Student: What kind of surface does this 67-residue minibinder have to cover? The target is a DUF4252 domain-containing protein from Bacteroidota.

Target sequence: MKKIFITCLLLAGTVLVSYAQKDYDDLVFQFSSQPAAEHIRVGSFAMRLAEAFADQDDARFIRDIRSVSILSLERCDSNVKEAFRQQARRLSEKGLELMAEVSDEGDQLRILAEVRQDKIHRFIIINVGEEPCLIQINGSIDLSCLEELVSQNTKDI

Starting binder sequence: MSKKEKGEKLLEKMQKKLDKSPDGVSPLQIIIYYFMKAFLGKKGVFSKKEAKQIKKAAKALFKELKQ

Tutor: It is a sheet of strands rich in hydrophobic side chains, flanked by helices and dotted with acidic residues. Every structure and binding outcome we discuss is computed, and none is measured.

Student: Is predicted binding better after the binder edit Q29E, or not?

Tutor: Not better; it's about the same. The starting design, our baseline, has no reliable placement on the target, and putting a negative charge in place of Gln29 in its second helix doesn't supply one.

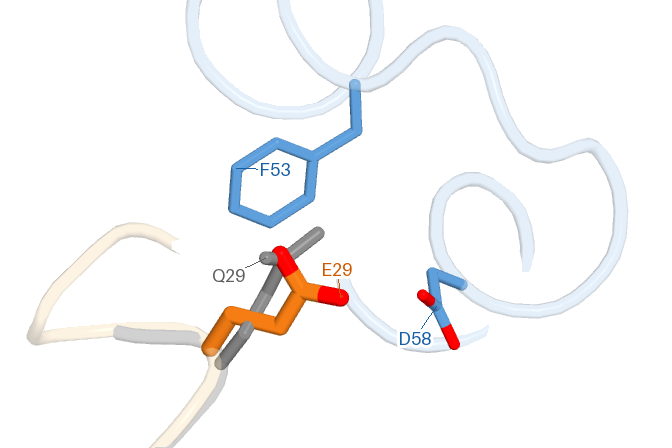
Q29E is shown near target Phe53 and Asp58, with the old binder laid onto the new pose, the old side chain gray, the new one orange and target residues blue. Dashes in these pictures mark polar contacts in a single prediction; the text counts only contacts that most of the models share.

Student: True or false: K20D is expected to make the design a weaker binder.

Tutor: False; its predicted binding barely shifts. This reverses a charge in the binder's first helix, but the docking stays uncertain, so there are no trustworthy contacts to compare. Lys20 stays.

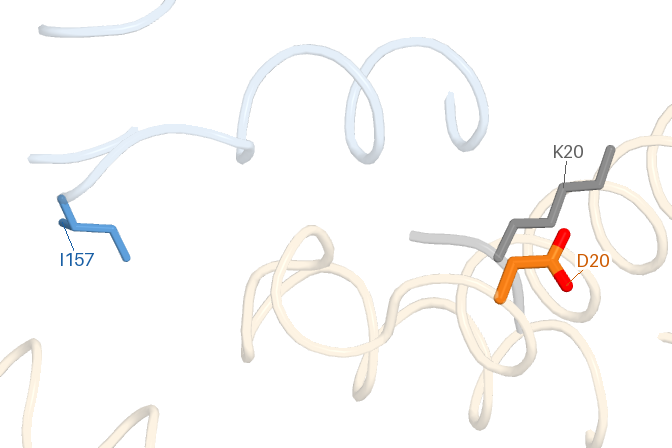
K20D is shown with target Ile157.

Student: How does K42R alter the way the binder recognises the target?

Tutor: Modelled recognition is essentially unchanged. Arginine keeps the positive charge in this binder loop, and neither version settles convincingly on the target. The baseline stands.

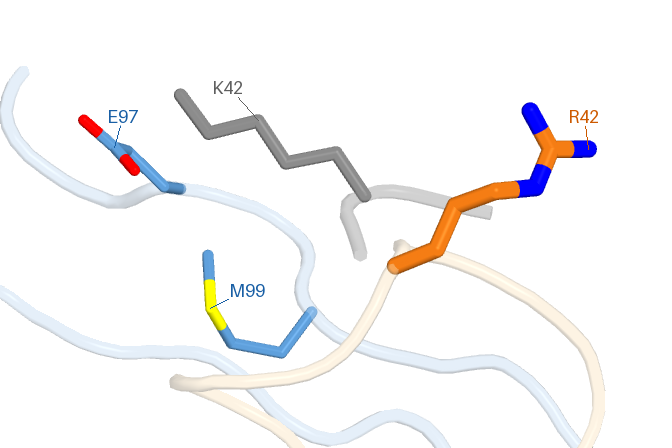
K42R is shown with target Glu97 and Met99.

Student: Is I31W a gain-of-affinity edit?

Tutor: No, predicted affinity is about the same. Binder Ile31, in the second helix, has no dependable contacts, whereas the tryptophan lies against target Phe123, Ile125 and Ile137. An aromatic ring suits such hydrophobic neighbours, but reaching them brings no clear gain, and the edit is dropped.

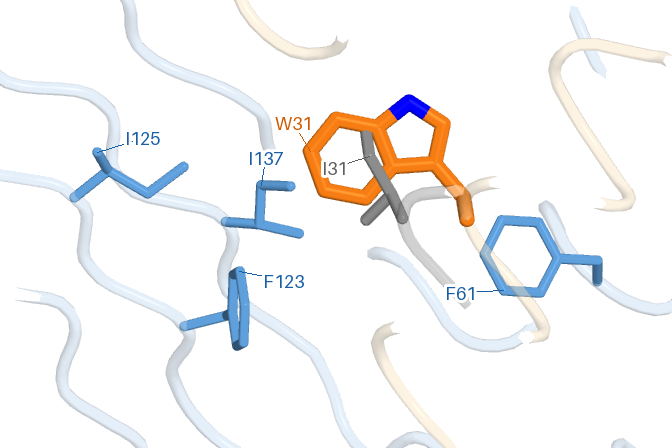
I31W is shown with target Phe61, Phe123, Ile125 and Ile137, with the old binder laid onto the new pose.

Student: Is binding better after L10V, or not?

Tutor: Not better; the prediction hardly moves. The smaller valine in the binder's first helix touches target Val150, while the baseline leucine can't be placed with confidence. We keep Leu10.

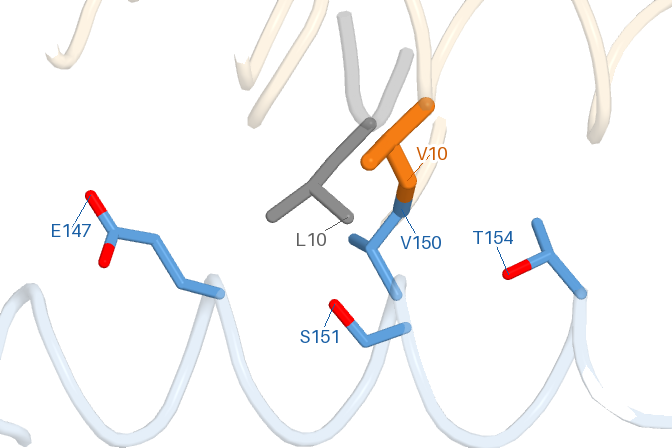
L10V is shown with target Glu147, Val150, Ser151 and Thr154.

Student: True or false: F35G makes the design a weaker binder.

Tutor: False, it is predicted to become a far stronger one. With Phe35 in its second helix, the binder has no settled position. With glycine it docks, and that residue only grazes target Ile111 and Phe123. Since glycine has no side chain to offer, the likely explanation is that removing the ring lets the helix lie close to the sheet. This candidate becomes the baseline.

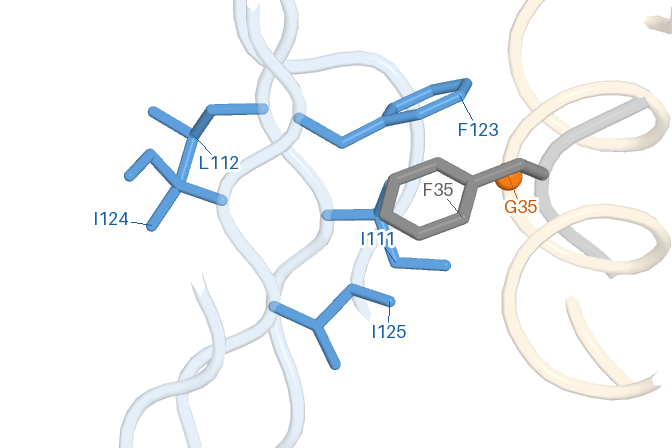
F35G is shown with target Ile111, Phe123 and Ile125.

Student: How does L28W alter recognition of the target?

Tutor: Predicted recognition worsens. Binder Leu28, in the second helix, rests on target Phe61, while tryptophan meets target Met47, Ile65 and Val68 instead. Binder Gln29 and Ile32 gain contacts, but binder Ala38 loses target Ile111, and binder Leu65 loses target Ile70. The large ring may shift the binder at the expense of packing elsewhere. Leu28 stays.

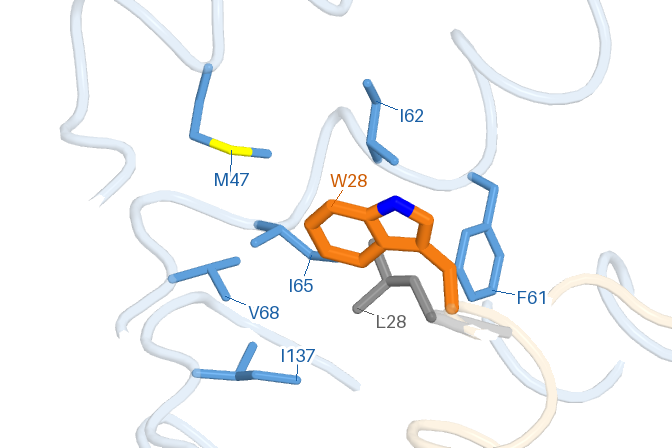
L28W is shown with target Met47, Phe61, Ile65 and Val68.

Student: Is K55R a gain-of-affinity edit?

Tutor: No, it reduces predicted affinity. In the binder's third helix, lysine and arginine both lie against target Asp107 and form a salt bridge with it. The candidate even adds contacts, including a bridge from binder Lys59 to target Glu74, so the contacts don't explain the loss. We keep Lys55.

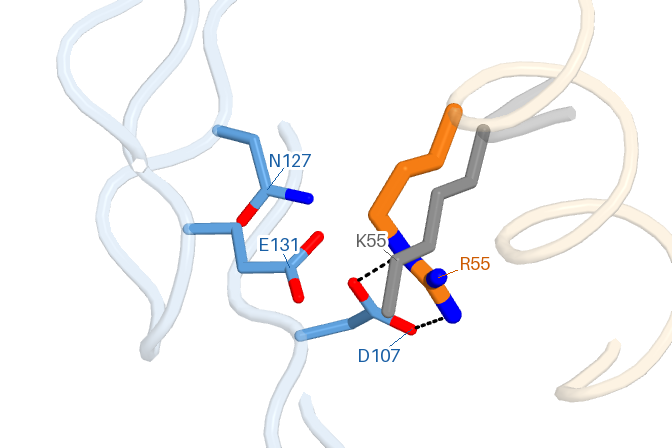
K55R is shown with target Asp107, Asn127 and Glu131.

Student: Is binding better after M36Q, or not?

Tutor: Not better; it is computed to be much the same. Binder Met36, in the second helix, touches target Ile141, Asp142 and Leu143. Glutamine sits against target Ile141 and Leu146 and hydrogen-bonds to the backbone of Asp142 and Leu146. Those bonds may make up for a less hydrophobic side chain. The baseline keeps methionine.

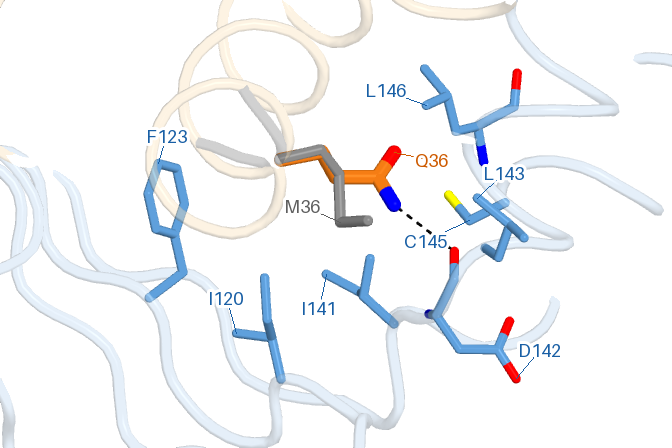
M36Q is shown with target Ile141, Asp142, Leu143 and Leu146.

Student: True or false: A38I weakens binding.

Tutor: True, predicted binding becomes weaker. Alanine and isoleucine at this second-helix position both touch target Met99 and Ile111. Other residues on that helix gain contacts, but binder Leu65 loses target Ile70. Perhaps the branched side chain is too bulky where the helix approaches the sheet. Ala38 stays.

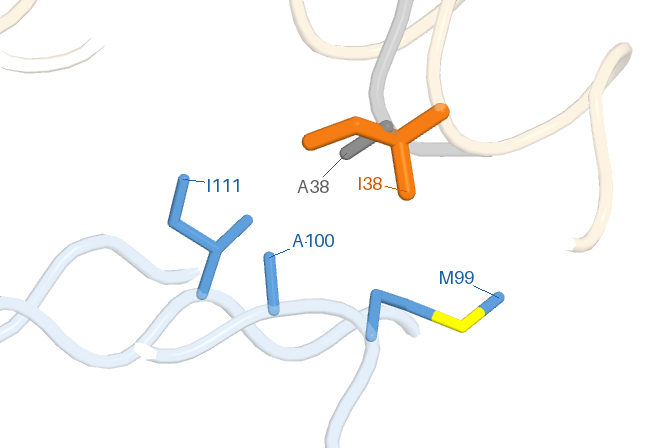
A38I is shown with target Met99, Ala100 and Ile111.

Student: How does L10H alter the way the binder recognises the target?

Tutor: Recognition is about the same in the prediction. Histidine touches target Leu146, Glu147 and Val150, just as binder Leu10 does, while contacts elsewhere come and go. Valine also makes little difference in the starting design, so this position seems tolerant. The edit isn't carried forward.

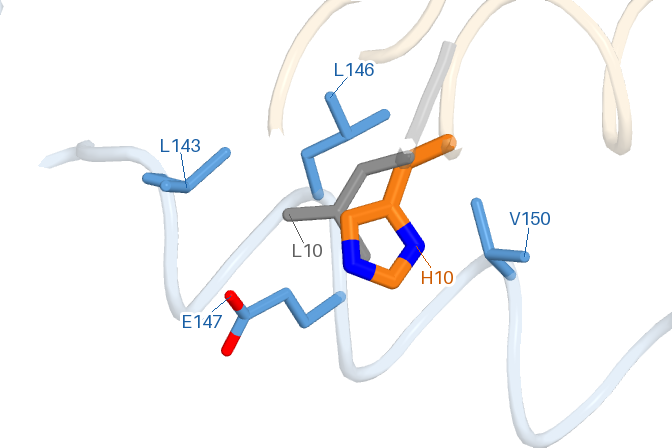
L10H is shown with target Leu143, Leu146, Glu147 and Val150.

Student: Is F62K a gain-of-affinity edit?

Tutor: Yes, predicted affinity improves. Binder Phe62, in the third helix, lies against target Glu38, Ile40, Ile70 and Ser72. Lysine still touches Glu38 and Ile70, and it forms salt bridges with target Glu38 and Glu74. It probably suits this mixed patch because its hydrocarbon stem can pack while its charged tip pairs with the acids.

Among other shifts, binder Lys55 gains a bridge to target Glu131, and binder Lys43 loses one to target Glu97. The baseline is now F35G/F62K.

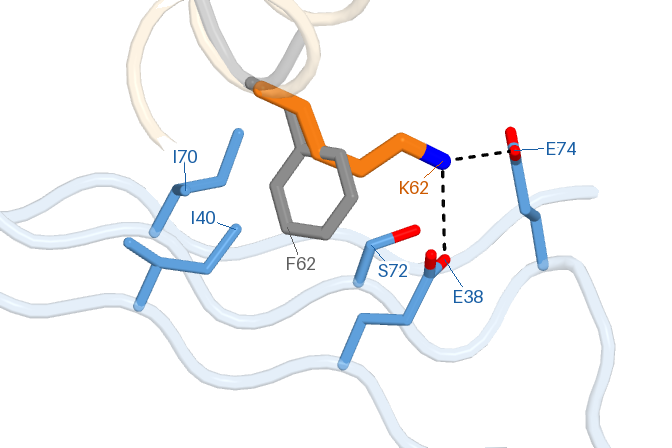
F62K is shown with target Glu38, Ile40, Ile70, Ser72 and Glu74.

Student: True or false: K6R makes the design a weaker binder.

Tutor: False; its modelled binding barely shifts. Binder Lys6, in the first helix, both rests against target Glu147 and forms a salt bridge with it. Arginine keeps only the bridge, which suggests that either positive side chain serves. Lys6 stays.

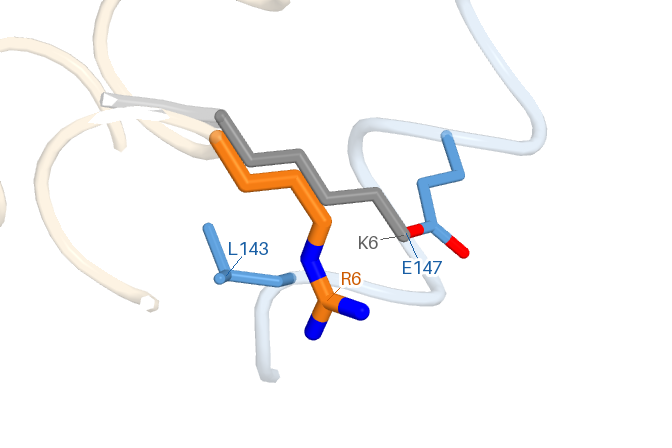
K6R is shown with target Leu143 and Glu147.

Student: How does A38I alter recognition now that the baseline carries Lys62?

Tutor: Predicted recognition worsens greatly. Binder Ala38 touches target Met99 and Ile111, but isoleucine now keeps only Met99. Binder Ile31 also loses target Ile135, and binder Ile54 trades target Leu109 for Ile125. A loss in both backgrounds supports the idea that there is little room here, so the baseline keeps alanine.

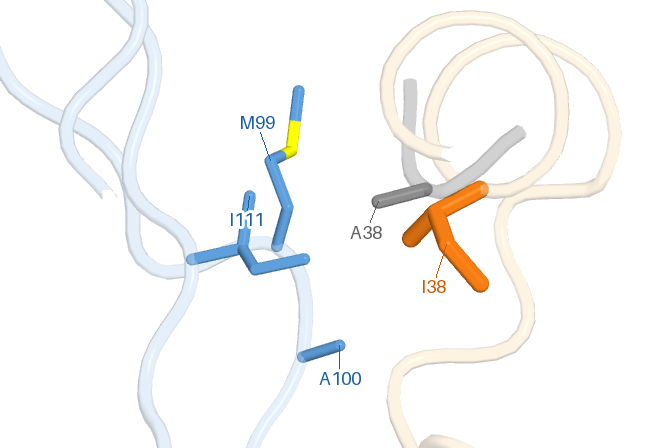
A38I is shown with target Met99, Ala100 and Ile111.

Student: Is F39I a gain-of-affinity edit?

Tutor: No, it sharply reduces predicted affinity. Binder Phe39, in the second helix, sits against target Val115 and Ile120. Isoleucine keeps both and adds target Met99, Ala113 and Phe123, so the contacts alone don't account for the drop. The flat ring may fit better, or a beta-branched residue may suit the helix less well. Phe39 stays.

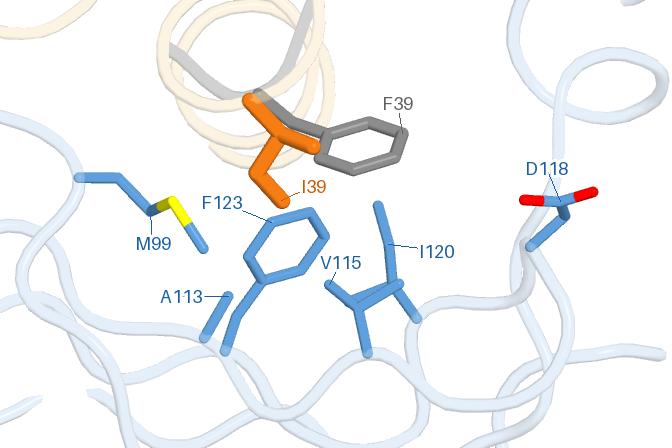
F39I is shown with target Met99, Ala113, Val115, Ile120 and Phe123.

Student: Is binding better after F46L, or not?

Tutor: Better, yes, in the prediction. Phe46, in a binder loop, touches target Ala100, Val102 and Ile111. Leucine keeps these and also meets target Glu101, with a hydrogen bond between their backbones. The smaller hydrophobic side chain plausibly lets the loop draw closer to the target strand. This candidate becomes the baseline.

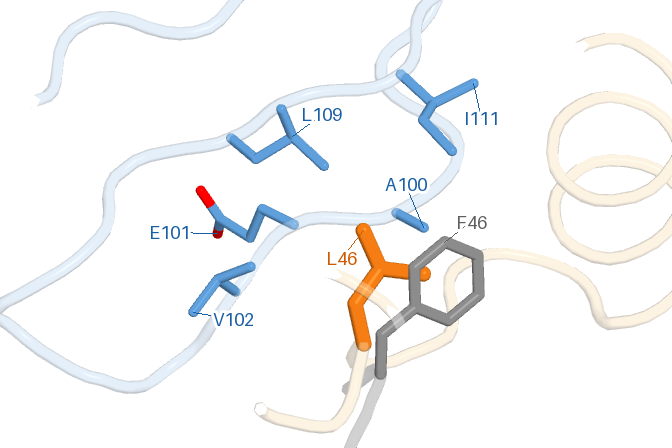
F46L is shown with target Ala100, Glu101, Val102 and Ile111.

Student: Which design is best overall?

Tutor: The one carrying F35G/F46L/F62K. It is predicted to bind far better than the start, and its interface is modelled with confidence.

Final binder sequence: MSKKEKGEKLLEKMQKKLDKSPDGVSPLQIIIYYGMKAFLGKKGVLSKKEAKQIKKAAKALKKELKQ

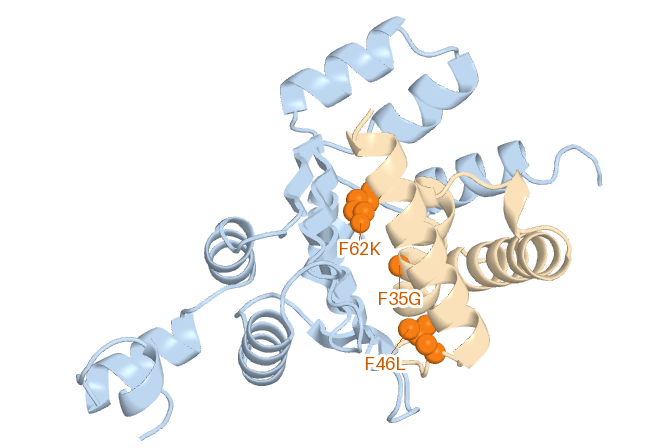
The whole final complex is shown with the target pale blue, the binder pale orange and the side chains that differ from the start as orange spheres.

Student: So what does this target want from a binder?

Tutor: The predictions favor a hydrophobic second helix that can lie close to the sheet. Binder Leu28, Ile31 and Ile32 cover the region around target Phe61, Ile125 and Ile137, and binder Phe39 meets target Met99, Val115 and Ile120. Between them, small residues are favored, with glycine at binder position 35 and alanine at 38. In the following loop, leucine at 46 combines hydrophobic packing with a backbone bond to target Glu101.

Around that core, they favor positive side chains facing the target's acids, most clearly binder Lys62 between target Glu38 and Glu74. Binder Lys6, Lys48 and Lys55 also pair with target Glu147, Asp104 and Asp107, respectively. The binder's first helix covers target Leu143, Leu146 and Val150 and seems forgiving at positions 6 and 10, as does position 36 in the second helix.

They argue against phenylalanine at binder position 35, tryptophan at 28, isoleucine at 38 or 39, and arginine at 55. They also warn against judging an edit by the contacts it adds, since the largest predicted gain here comes from taking a side chain away.